# Reading a minibinder interface on a Devosia DarT protein

We begin with a 64-residue minibinder that rests its third helix and the following loop against our target, a DarT ssDNA thymidine ADP-ribosyltransferase family protein from an unclassified Devosia. Every structure and every binding outcome we discuss is computed, not measured.

Here is the target: MTLEEIIKYMEVNSVHFRHFTDGKNISSIVQHGLLSMSELRRRGLVTVPGGNDHSLEADAMFGMDQYVHLCFRNSHPMAYKAEIIDKRIQNVRWLKVSATVLAEPGVLICDGVSNKSGAQPLPPAEIINKLDWEILYGGRLKWKEPQNYERLKIAEKYEVLVPVQVAHKFIKNLNG

And here is the starting binder: MKKEVKELILKLKATTDDEEIYRLLDEFIEKYDGESKEDAEKMKRHYENGSFKPEDVKEEDLNQ

The predicted pose of the binder on its target:
Amino acid sequence: MTLEEIIKYMEVNSVHFRHFTDGKNISSIVQHGLLSMSELRRRGLVTVPGGNDHSLEADAMFGMDQYVHLCFRNSHPMAYKAEIIDKRIQNVRWLKVSATVLAEPGVLICDGVSNKSGAQPLPPAEIINKLDWEILYGGRLKWKEPQNYERLKIAEKYEVLVPVQVAHKFIKNLNG
Amino acid sequence: MKKEVKELILKLKATTDDEEIYRLLDEFIEKYDGESKEDAEKMKRHYENGSFKPEDVKEEDLNQ
């Protein structure tokens, strides 16, 4: 499928990219959009970070703090860790981000965690057919099956990397 | 984290049976209140969506 066909399919079927955040951040996101960590620092804005200190340090080391990071699923191990283990986030909110963001300038996709050595962010058109769409969106979740468990662990770490900002217009559920 | 929530997570880690995991979560949610009940309700939501994979929990993270 072409990139344009994938975007159309996602929009028609109400399939969105996702971003988890603390509910306390919503007013900032309504006002400014979703900003990258580097853009938040440039503007002097303070928010509750989704990632832990280790993840944030790795982002800065690999230059990934210039991007807003989106997930392909409304689930991620870091969301559980942030809310339950670390108690860093008090109320997890999953934002819905339109697939049309893939057409914005400089947007990349990584088929792994972008702040790890060996991650290779690519333009969407170059990587879209390498992704495990079936495990991400292919019907009933069967992740508990041994053959699917490892597939999901890899695919749930896919990222969409949006330079600087995801503008408010791309975010579907800010006023829930 | 409350001791009873840590014990719940260890029980959940010890099984791969989806029905048993829901049973343990629902039983705990019925038995406890306050922060422990809220944590278990959040864990159930994370389990339903796949964010919480009990098999992957590291015991060392629970003792921090």

Along the binder's third helix, Lys42, Met43 and His46 meet a target helix bearing Ala79, Tyr80, Glu83 and Ile84, while Glu35 and Asp39 pair with target Lys87. In the loop, binder Phe52 lies against target Tyr80, and binder Lys53 runs past the target's Trp143, Tyr149 and Lys153, forming a salt bridge with its Glu156.

Substitutions are always in the binder, and residues numbered above 64 always belong to the target. We compare each mutant with the reference, the best design up to that point.

## 1. p.Leu8Phe and p.Lys53Trp

For p.Leu8Phe with p.Lys53Trp, the predicted outcome is a loss of affinity. Position 8, in the first helix, makes no lasting target contact with either side chain. Tryptophan at 53 packs against target Arg140, Trp143, Tyr149 and Leu152, but cannot form the salt bridge to Glu156. Perhaps the extra surface does not repay the missing charge, though Phe8 may also matter. We keep the starting design.

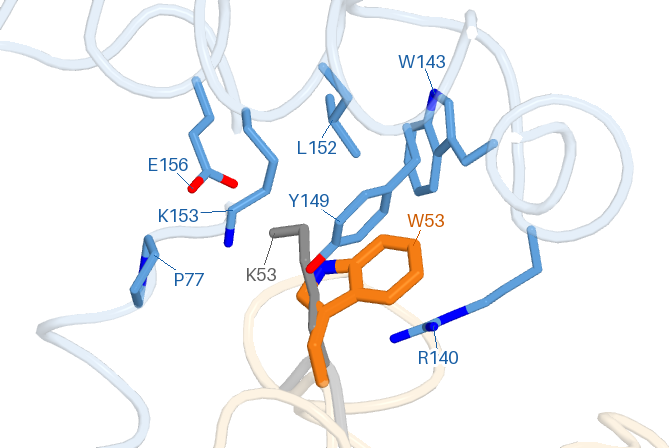
Here is p.Lys53Trp with the old side chain gray, the new one orange, and target residues including Trp143, Tyr149 and Glu156 blue. The close-ups each come from a single predicted structure, whose polar contacts are dashed; the text counts only contacts that most of the models share.

## 2. p.Phe52Trp

Introducing p.Phe52Trp is predicted to decrease affinity sharply. Phenylalanine lies against target Tyr80, whereas with tryptophan the binder has no reliable placement. The larger ring may simply not fit, and the reference stands.

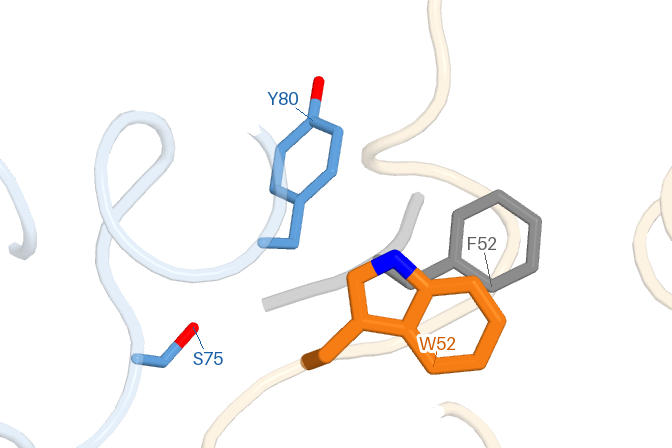
We see p.Phe52Trp with target Ser75 and Tyr80.

## 3. p.Glu35Met and p.Lys53Leu

Provided p.Glu35Met and p.Lys53Leu are present, the binder's hold is expected to loosen greatly. No dependable complex emerges. These uncharged side chains remove two salt bridges at once, to target Lys87 and Glu156, so we cannot divide the blame. Neither is kept.

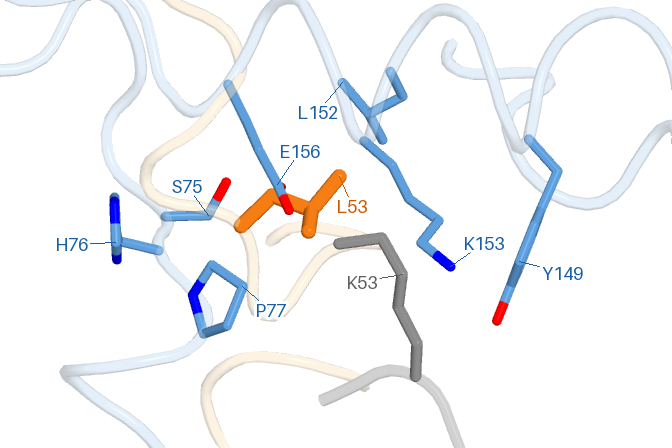
The p.Lys53Leu mutant is overlaid on the earlier pose, with target Tyr149, Lys153 and Glu156.

## 4. p.Thr16Arg and p.Glu35Pro

With p.Thr16Arg and p.Glu35Pro, the prediction is a gain of affinity. Neither new residue consistently touches the target, and position 35 even gives up its salt bridge to Lys87, so the contacts do not explain the gain. Proline restricts the backbone and might help shape the third helix, but the loop arginine could also contribute. Both enter the reference.

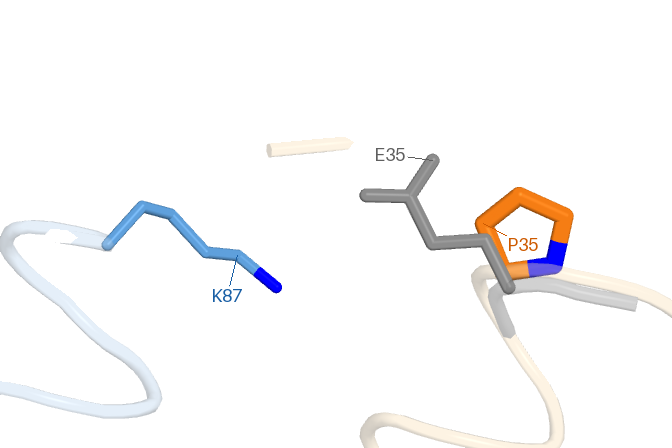
This view shows p.Glu35Pro with target Lys87.

## 5. p.Lys42Gln and p.Asp61Glu

Introducing p.Lys42Gln and p.Asp61Glu lowers the computed affinity. Glutamate at 61 preserves the loop's salt bridge to target Lys81. Glutamine at 42 still touches target Glu83 but loses Ile84. A shorter, neutral side chain beside an acid is the likelier culprit, although it is not tested alone. We discard both.

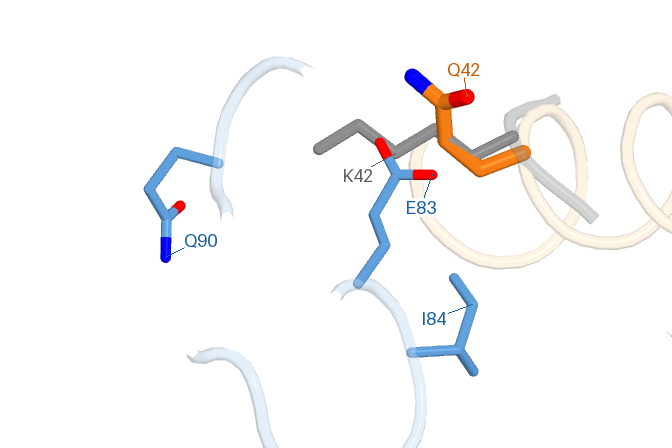
We see p.Lys42Gln with target Glu83, Ile84 and Gln90.

## 6. p.Asp18Ile and p.Phe52Met

With p.Asp18Ile and p.Phe52Met in place, the modelled hold loosens considerably. Aspartate in the second helix pairs with target Lys144, while isoleucine makes no stable contact. Methionine keeps the packing against target Tyr80. Elsewhere, binder Asp56 loses its salt bridge to Lys153 and sits near the like-charged Glu156. Poorer charge matching may explain the drop, and the reference is unchanged.

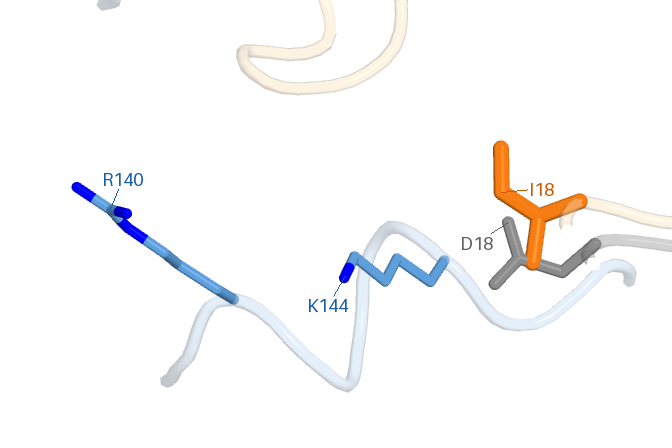
Here is p.Asp18Ile with target Arg140 and Lys144.

## 7. p.Glu48Gln and p.Lys53Leu

For p.Glu48Gln with p.Lys53Leu, the predicted outcome is a large loss of affinity. The binder finds no convincing position. Glu48 has no regular target partner in the reference, so suspicion falls on leucine at 53, which again removes the charge facing Glu156. We keep neither.

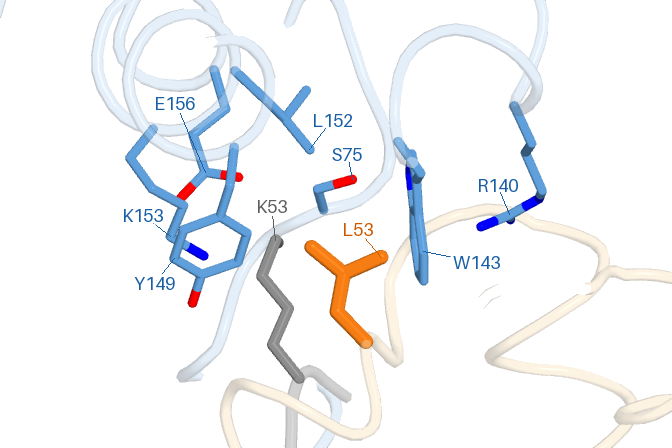
This view shows p.Lys53Leu with target Trp143, Tyr149, Lys153 and Glu156.

## 8. p.His46Gln and p.Gly50Ser

Introducing p.His46Gln and p.Gly50Ser is predicted to weaken binding severely. The placement becomes uncertain. Histidine both packs against target Ala79 and Tyr80 and hydrogen-bonds to Glu83; glutamine can make hydrogen bonds but lacks the ring. Gly50 just grazes target Ser75, Trp143 and Glu156, where a side chain might crowd the interface. Either could be responsible, and both are dropped.

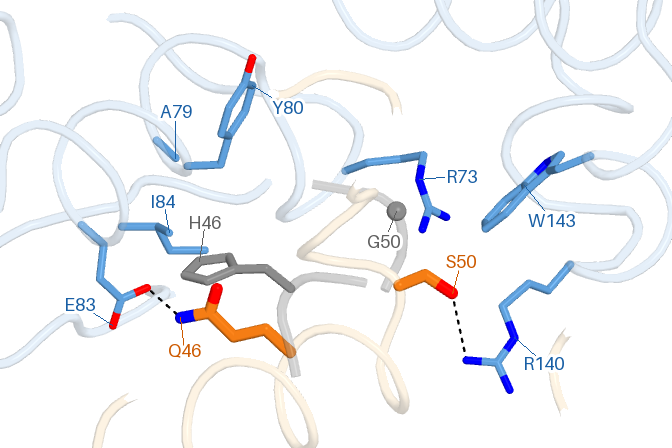
We see p.His46Gln and p.Gly50Ser with target Ala79, Tyr80, Glu83 and Trp143.

## 9. p.Gly50Val and p.Lys53Met

Provided p.Gly50Val and p.Lys53Met are present, we expect a much looser hold. Again there is no trustworthy complex. Valine adds branched bulk at the end of the third helix, while methionine offers much of lysine's reach without a charge for target Glu156. We cannot separate those effects, and the reference stays.

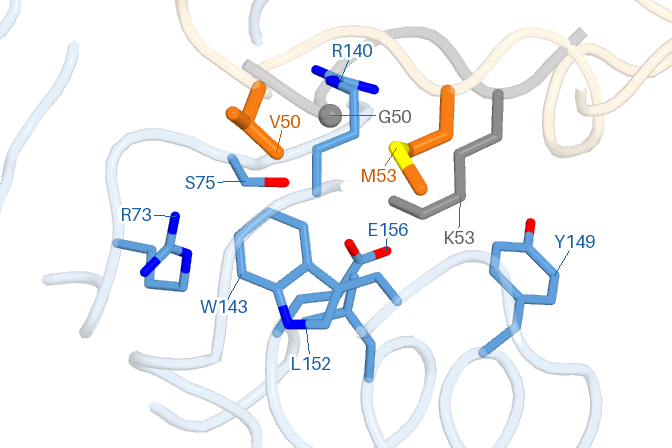
Here are p.Gly50Val and p.Lys53Met with target Ser75, Trp143, Tyr149 and Glu156.

## 10. p.Glu55Ile

For p.Glu55Ile, the computed outcome is a gain of affinity. The loop glutamate touches and hydrogen-bonds to target Tyr149; isoleucine keeps only the packing. Nearby, binder Asn49 loses its backbone hydrogen bonds to Arg73 and Ser75 and settles against Asn74. A nonpolar side chain plausibly suits the aromatic ring, since it sheds water more cheaply than an acid. We carry Ile55 forward.

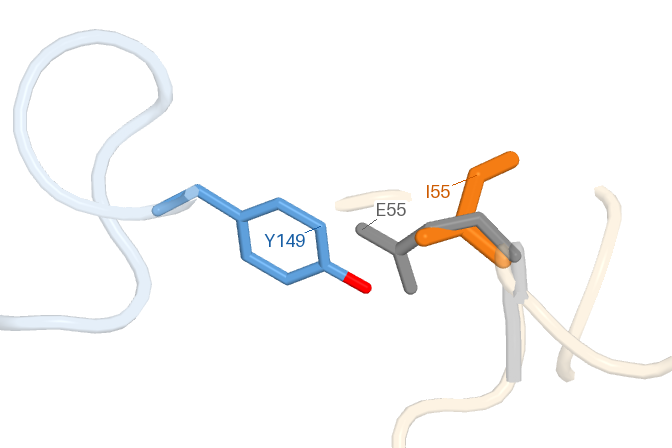
This view shows p.Glu55Ile with target Tyr149.

## 11. p.Pro35Glu

Introducing p.Pro35Glu decreases the predicted affinity substantially. Yet it restores the salt bridge to target Lys87, and binder Asp61 gains one to Lys81, while Lys53 loses touch with Lys153. These contacts hardly account for the drop. In this background proline is favored, and it stays.

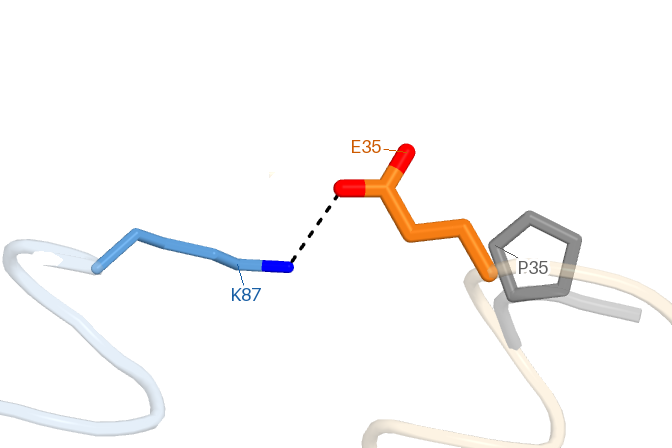
We see p.Pro35Glu with target Lys87.

## 12. p.Lys53Gln

With p.Lys53Gln present, the hold is expected to loosen drastically. Here position 53 changes alone, and the binder no longer has a well-defined position. Lysine lays its hydrocarbon stem along target Trp143 and Tyr149 and offers its charge to Glu156. Shorter, neutral glutamine presumably cannot do both jobs, so we retain lysine.

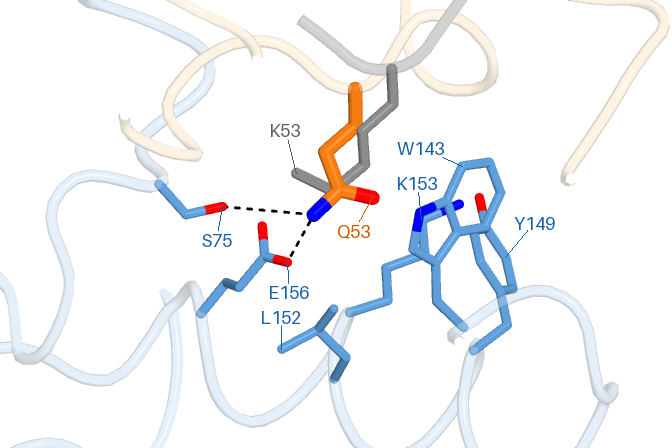
Here is p.Lys53Gln with target Trp143, Tyr149, Lys153 and Glu156.

## 13. p.Asn49Phe and p.Phe52Ser

For p.Asn49Phe with p.Phe52Ser, the prediction is a major loss of affinity. No credible arrangement emerges. Phenylalanine at 49 cannot make asparagine's side-chain hydrogen bond to target Asn74, and serine at 52 removes the ring that meets Tyr80. Either mismatch might suffice, and neither substitution survives.

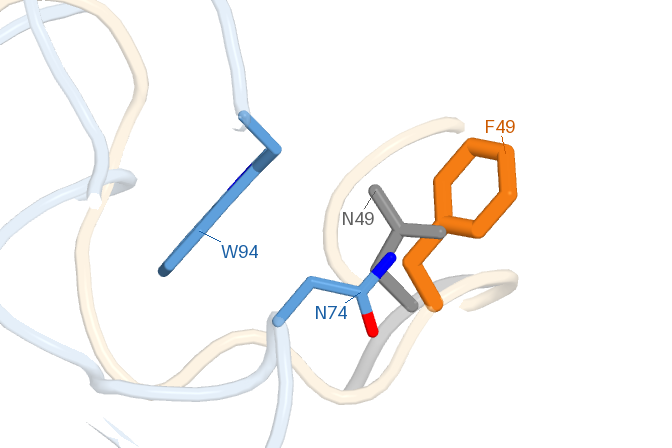
The p.Asn49Phe mutant is overlaid on the earlier pose, with target Asn74 and Trp94.

## 14. p.Glu48Lys and p.Phe52Leu

Introducing p.Glu48Lys and p.Phe52Leu increases the predicted affinity. Position 48 still has no lasting target contact. Leucine at 52 leaves target Tyr80 and only brushes Trp143. Meanwhile binder Met43 and Tyr47 come against Tyr80, and His46 reaches Ile84, although Ile55 leaves Tyr149. The smaller residue may let the helix settle closer, but the charge reversal could also help. Both join the reference.

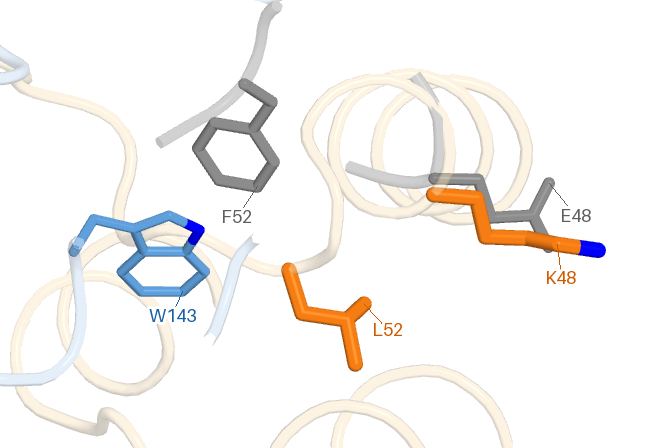
We see p.Phe52Leu and p.Glu48Lys with target Trp143, the old binder overlaid on the new pose.

## 15. p.Lys42Ile and p.Pro54Val

Provided p.Lys42Ile and p.Pro54Val are present, the modelled hold loosens greatly. The binder cannot be placed with confidence. Lys42 packs against target Glu83 and Ile84 and hydrogen-bonds to the Gln90 backbone, a bond isoleucine's side chain cannot make. Pro54 meets target Trp143 and Tyr149 and probably stiffens the loop. Either loss could matter, so the reference stands.

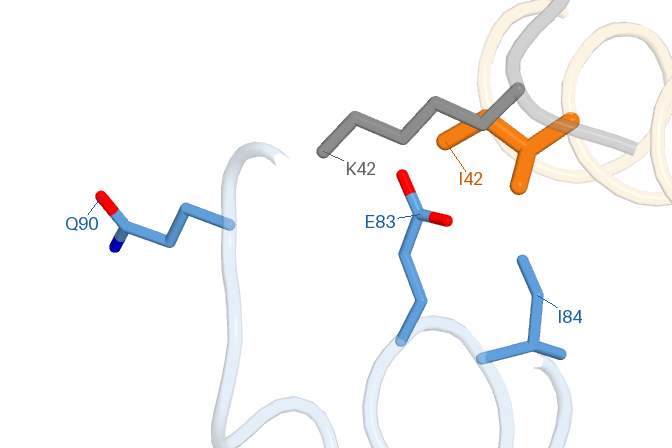
This view shows p.Lys42Ile with target Glu83, Ile84 and Gln90.

## 16. p.Leu52Met and p.Lys53Gln

For p.Leu52Met with p.Lys53Gln, the predicted outcome is a steep loss of affinity. The binder shifts, and Met52 now meets target Tyr149, Leu152 and Lys153. Gln53 abandons Trp143, Leu152 and Glu156 for Pro77 and Tyr80. Binder Tyr47 and Ile55 both lose Tyr80. The loop seems to have lost its anchor, and we keep neither substitution.

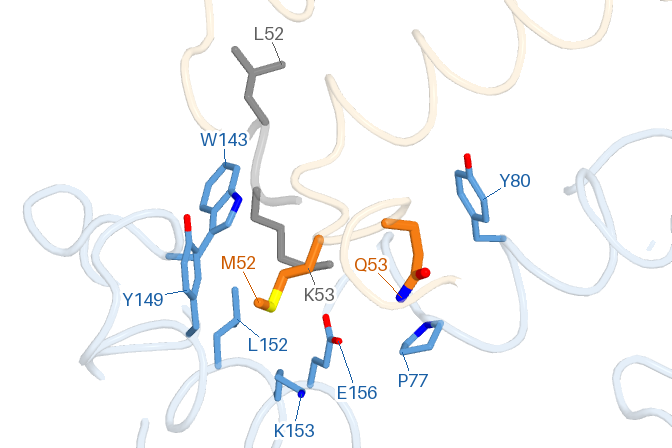
Here are p.Leu52Met and p.Lys53Gln with target Tyr80, Tyr149 and Glu156, the old binder overlaid on the new pose.

## 17. p.Asp33Ser and p.Lys53Gln

Introducing p.Asp33Ser and p.Lys53Gln is predicted to reduce affinity greatly. Loop position 33 has no persistent target contact either way. Gln53 again moves to target Pro77 and Tyr80, giving up Glu156, and binder Pro54 loses Tyr149. The recurring rearrangement points to the missing lysine. The reference remains.

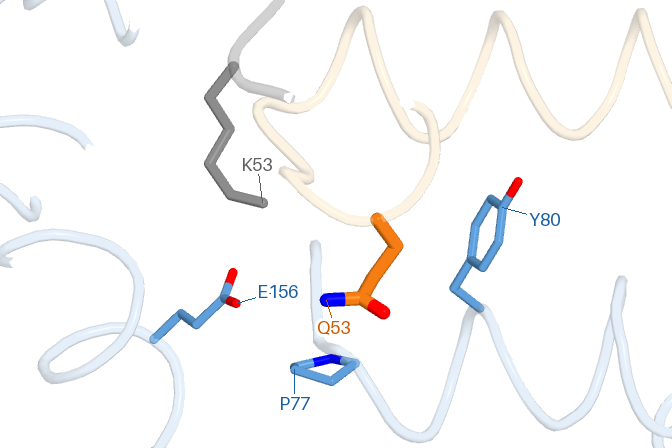
We see p.Lys53Gln with target Pro77, Tyr80 and Glu156, the old binder overlaid on the new pose.

## 18. p.Pro35Glu

With p.Pro35Glu present, the hold is expected to stay about the same. The salt bridge to target Lys87 returns and binder Leu52 touches Tyr80, while Met43 and Tyr47 lose that ring. Compare mutant 11, where the same substitution is costly: its effect apparently depends on the background, and the salt bridge brings no net gain in either. Proline stays.

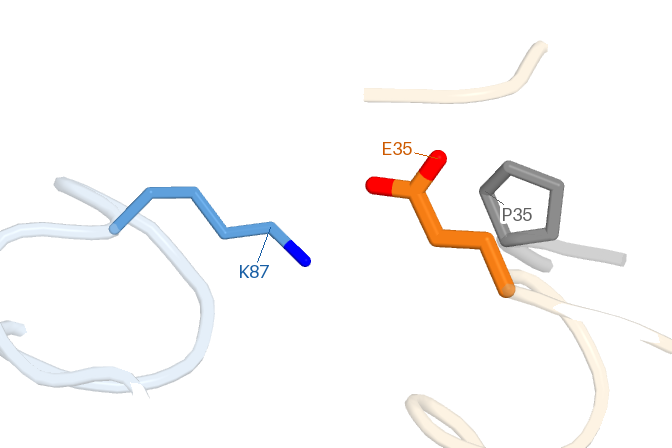
This view shows p.Pro35Glu with target Lys87.

## 19. p.Pro35Glu and p.Lys53Gln

For p.Pro35Glu with p.Lys53Gln, the computed outcome is a large loss of affinity. Glu35 pairs with target Lys87, while Gln53 once more trades Glu156 for Pro77 and Tyr80. Since Glu35 alone changes little in this background, glutamine is the likely cause. One salt bridge does not seem to stand in for another, and the reference is unchanged.

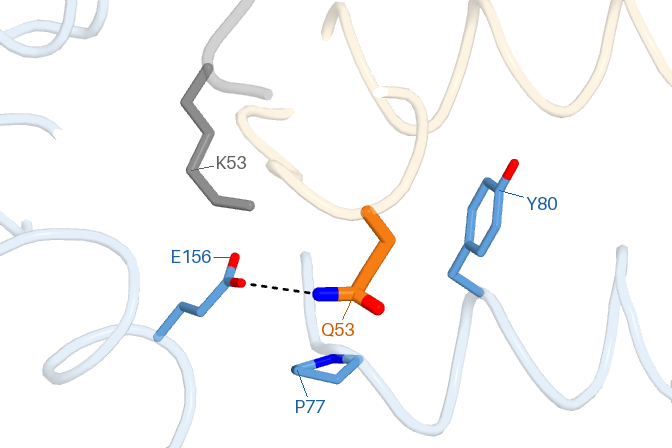
Here is p.Lys53Gln with target Pro77, Tyr80 and Glu156, the old binder overlaid on the new pose.

## What this target wants from a binder

Our best design is mutant 14, which carries p.Thr16Arg, p.Glu35Pro, p.Glu48Lys, p.Phe52Leu and p.Glu55Ile. It is predicted to bind far better than the start, with a confidently modelled interface.

Its sequence is: MKKEVKELILKLKATRDDEEIYRLLDEFIEKYDGPSKEDAEKMKRHYKNGSLKPIDVKEEDLNQ

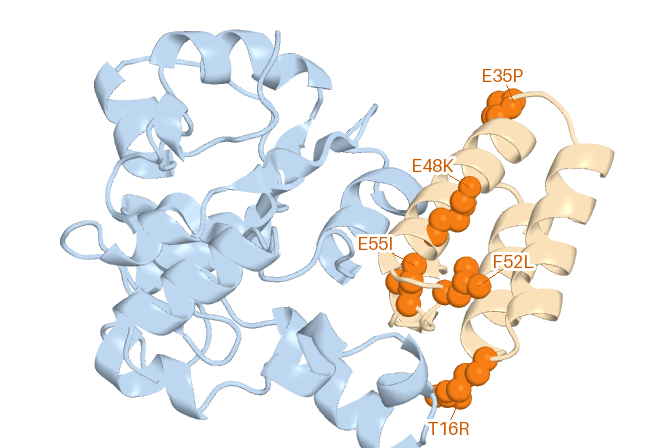
The whole final complex shows the target in pale blue, the binder in pale orange, and side chains that differ from the start as orange spheres.

Above all, the predictions favor lysine at binder position 53, with its stem against target Trp143 and Leu152 and its charge at Glu156. Every mutant that replaces it fares worse, though only glutamine is tried alone.

They also favor a nonpolar covering for target Tyr80, Ile84 and Ile85, supplied by binder Met43, His46, Tyr47, Ile55 and Val57. Of these, only Ile55 is supported by a lone substitution. Binder Pro54 packs against target Trp143 and Tyr149. Around this packing sit matched polar partners: binder Lys42 for the Gln90 backbone, His46 for Glu83, Asp18 for Arg140 and Lys144, and Asp39 for Lys87. Binder Asn49 and Gly50 fit against the target loop at Arg73 and Asn74. Our evidence for these positions comes from contacts and paired substitutions, so it is less certain.

Finally, the predictions favor leucine at 52, at least alongside Lys48, and give us no reason to trade Pro35 for an extra salt bridge. They argue against tryptophan at 52, more tentatively against adding a side chain at 50 or removing the charge at 18 or 42, and most consistently against an uncharged residue at 53.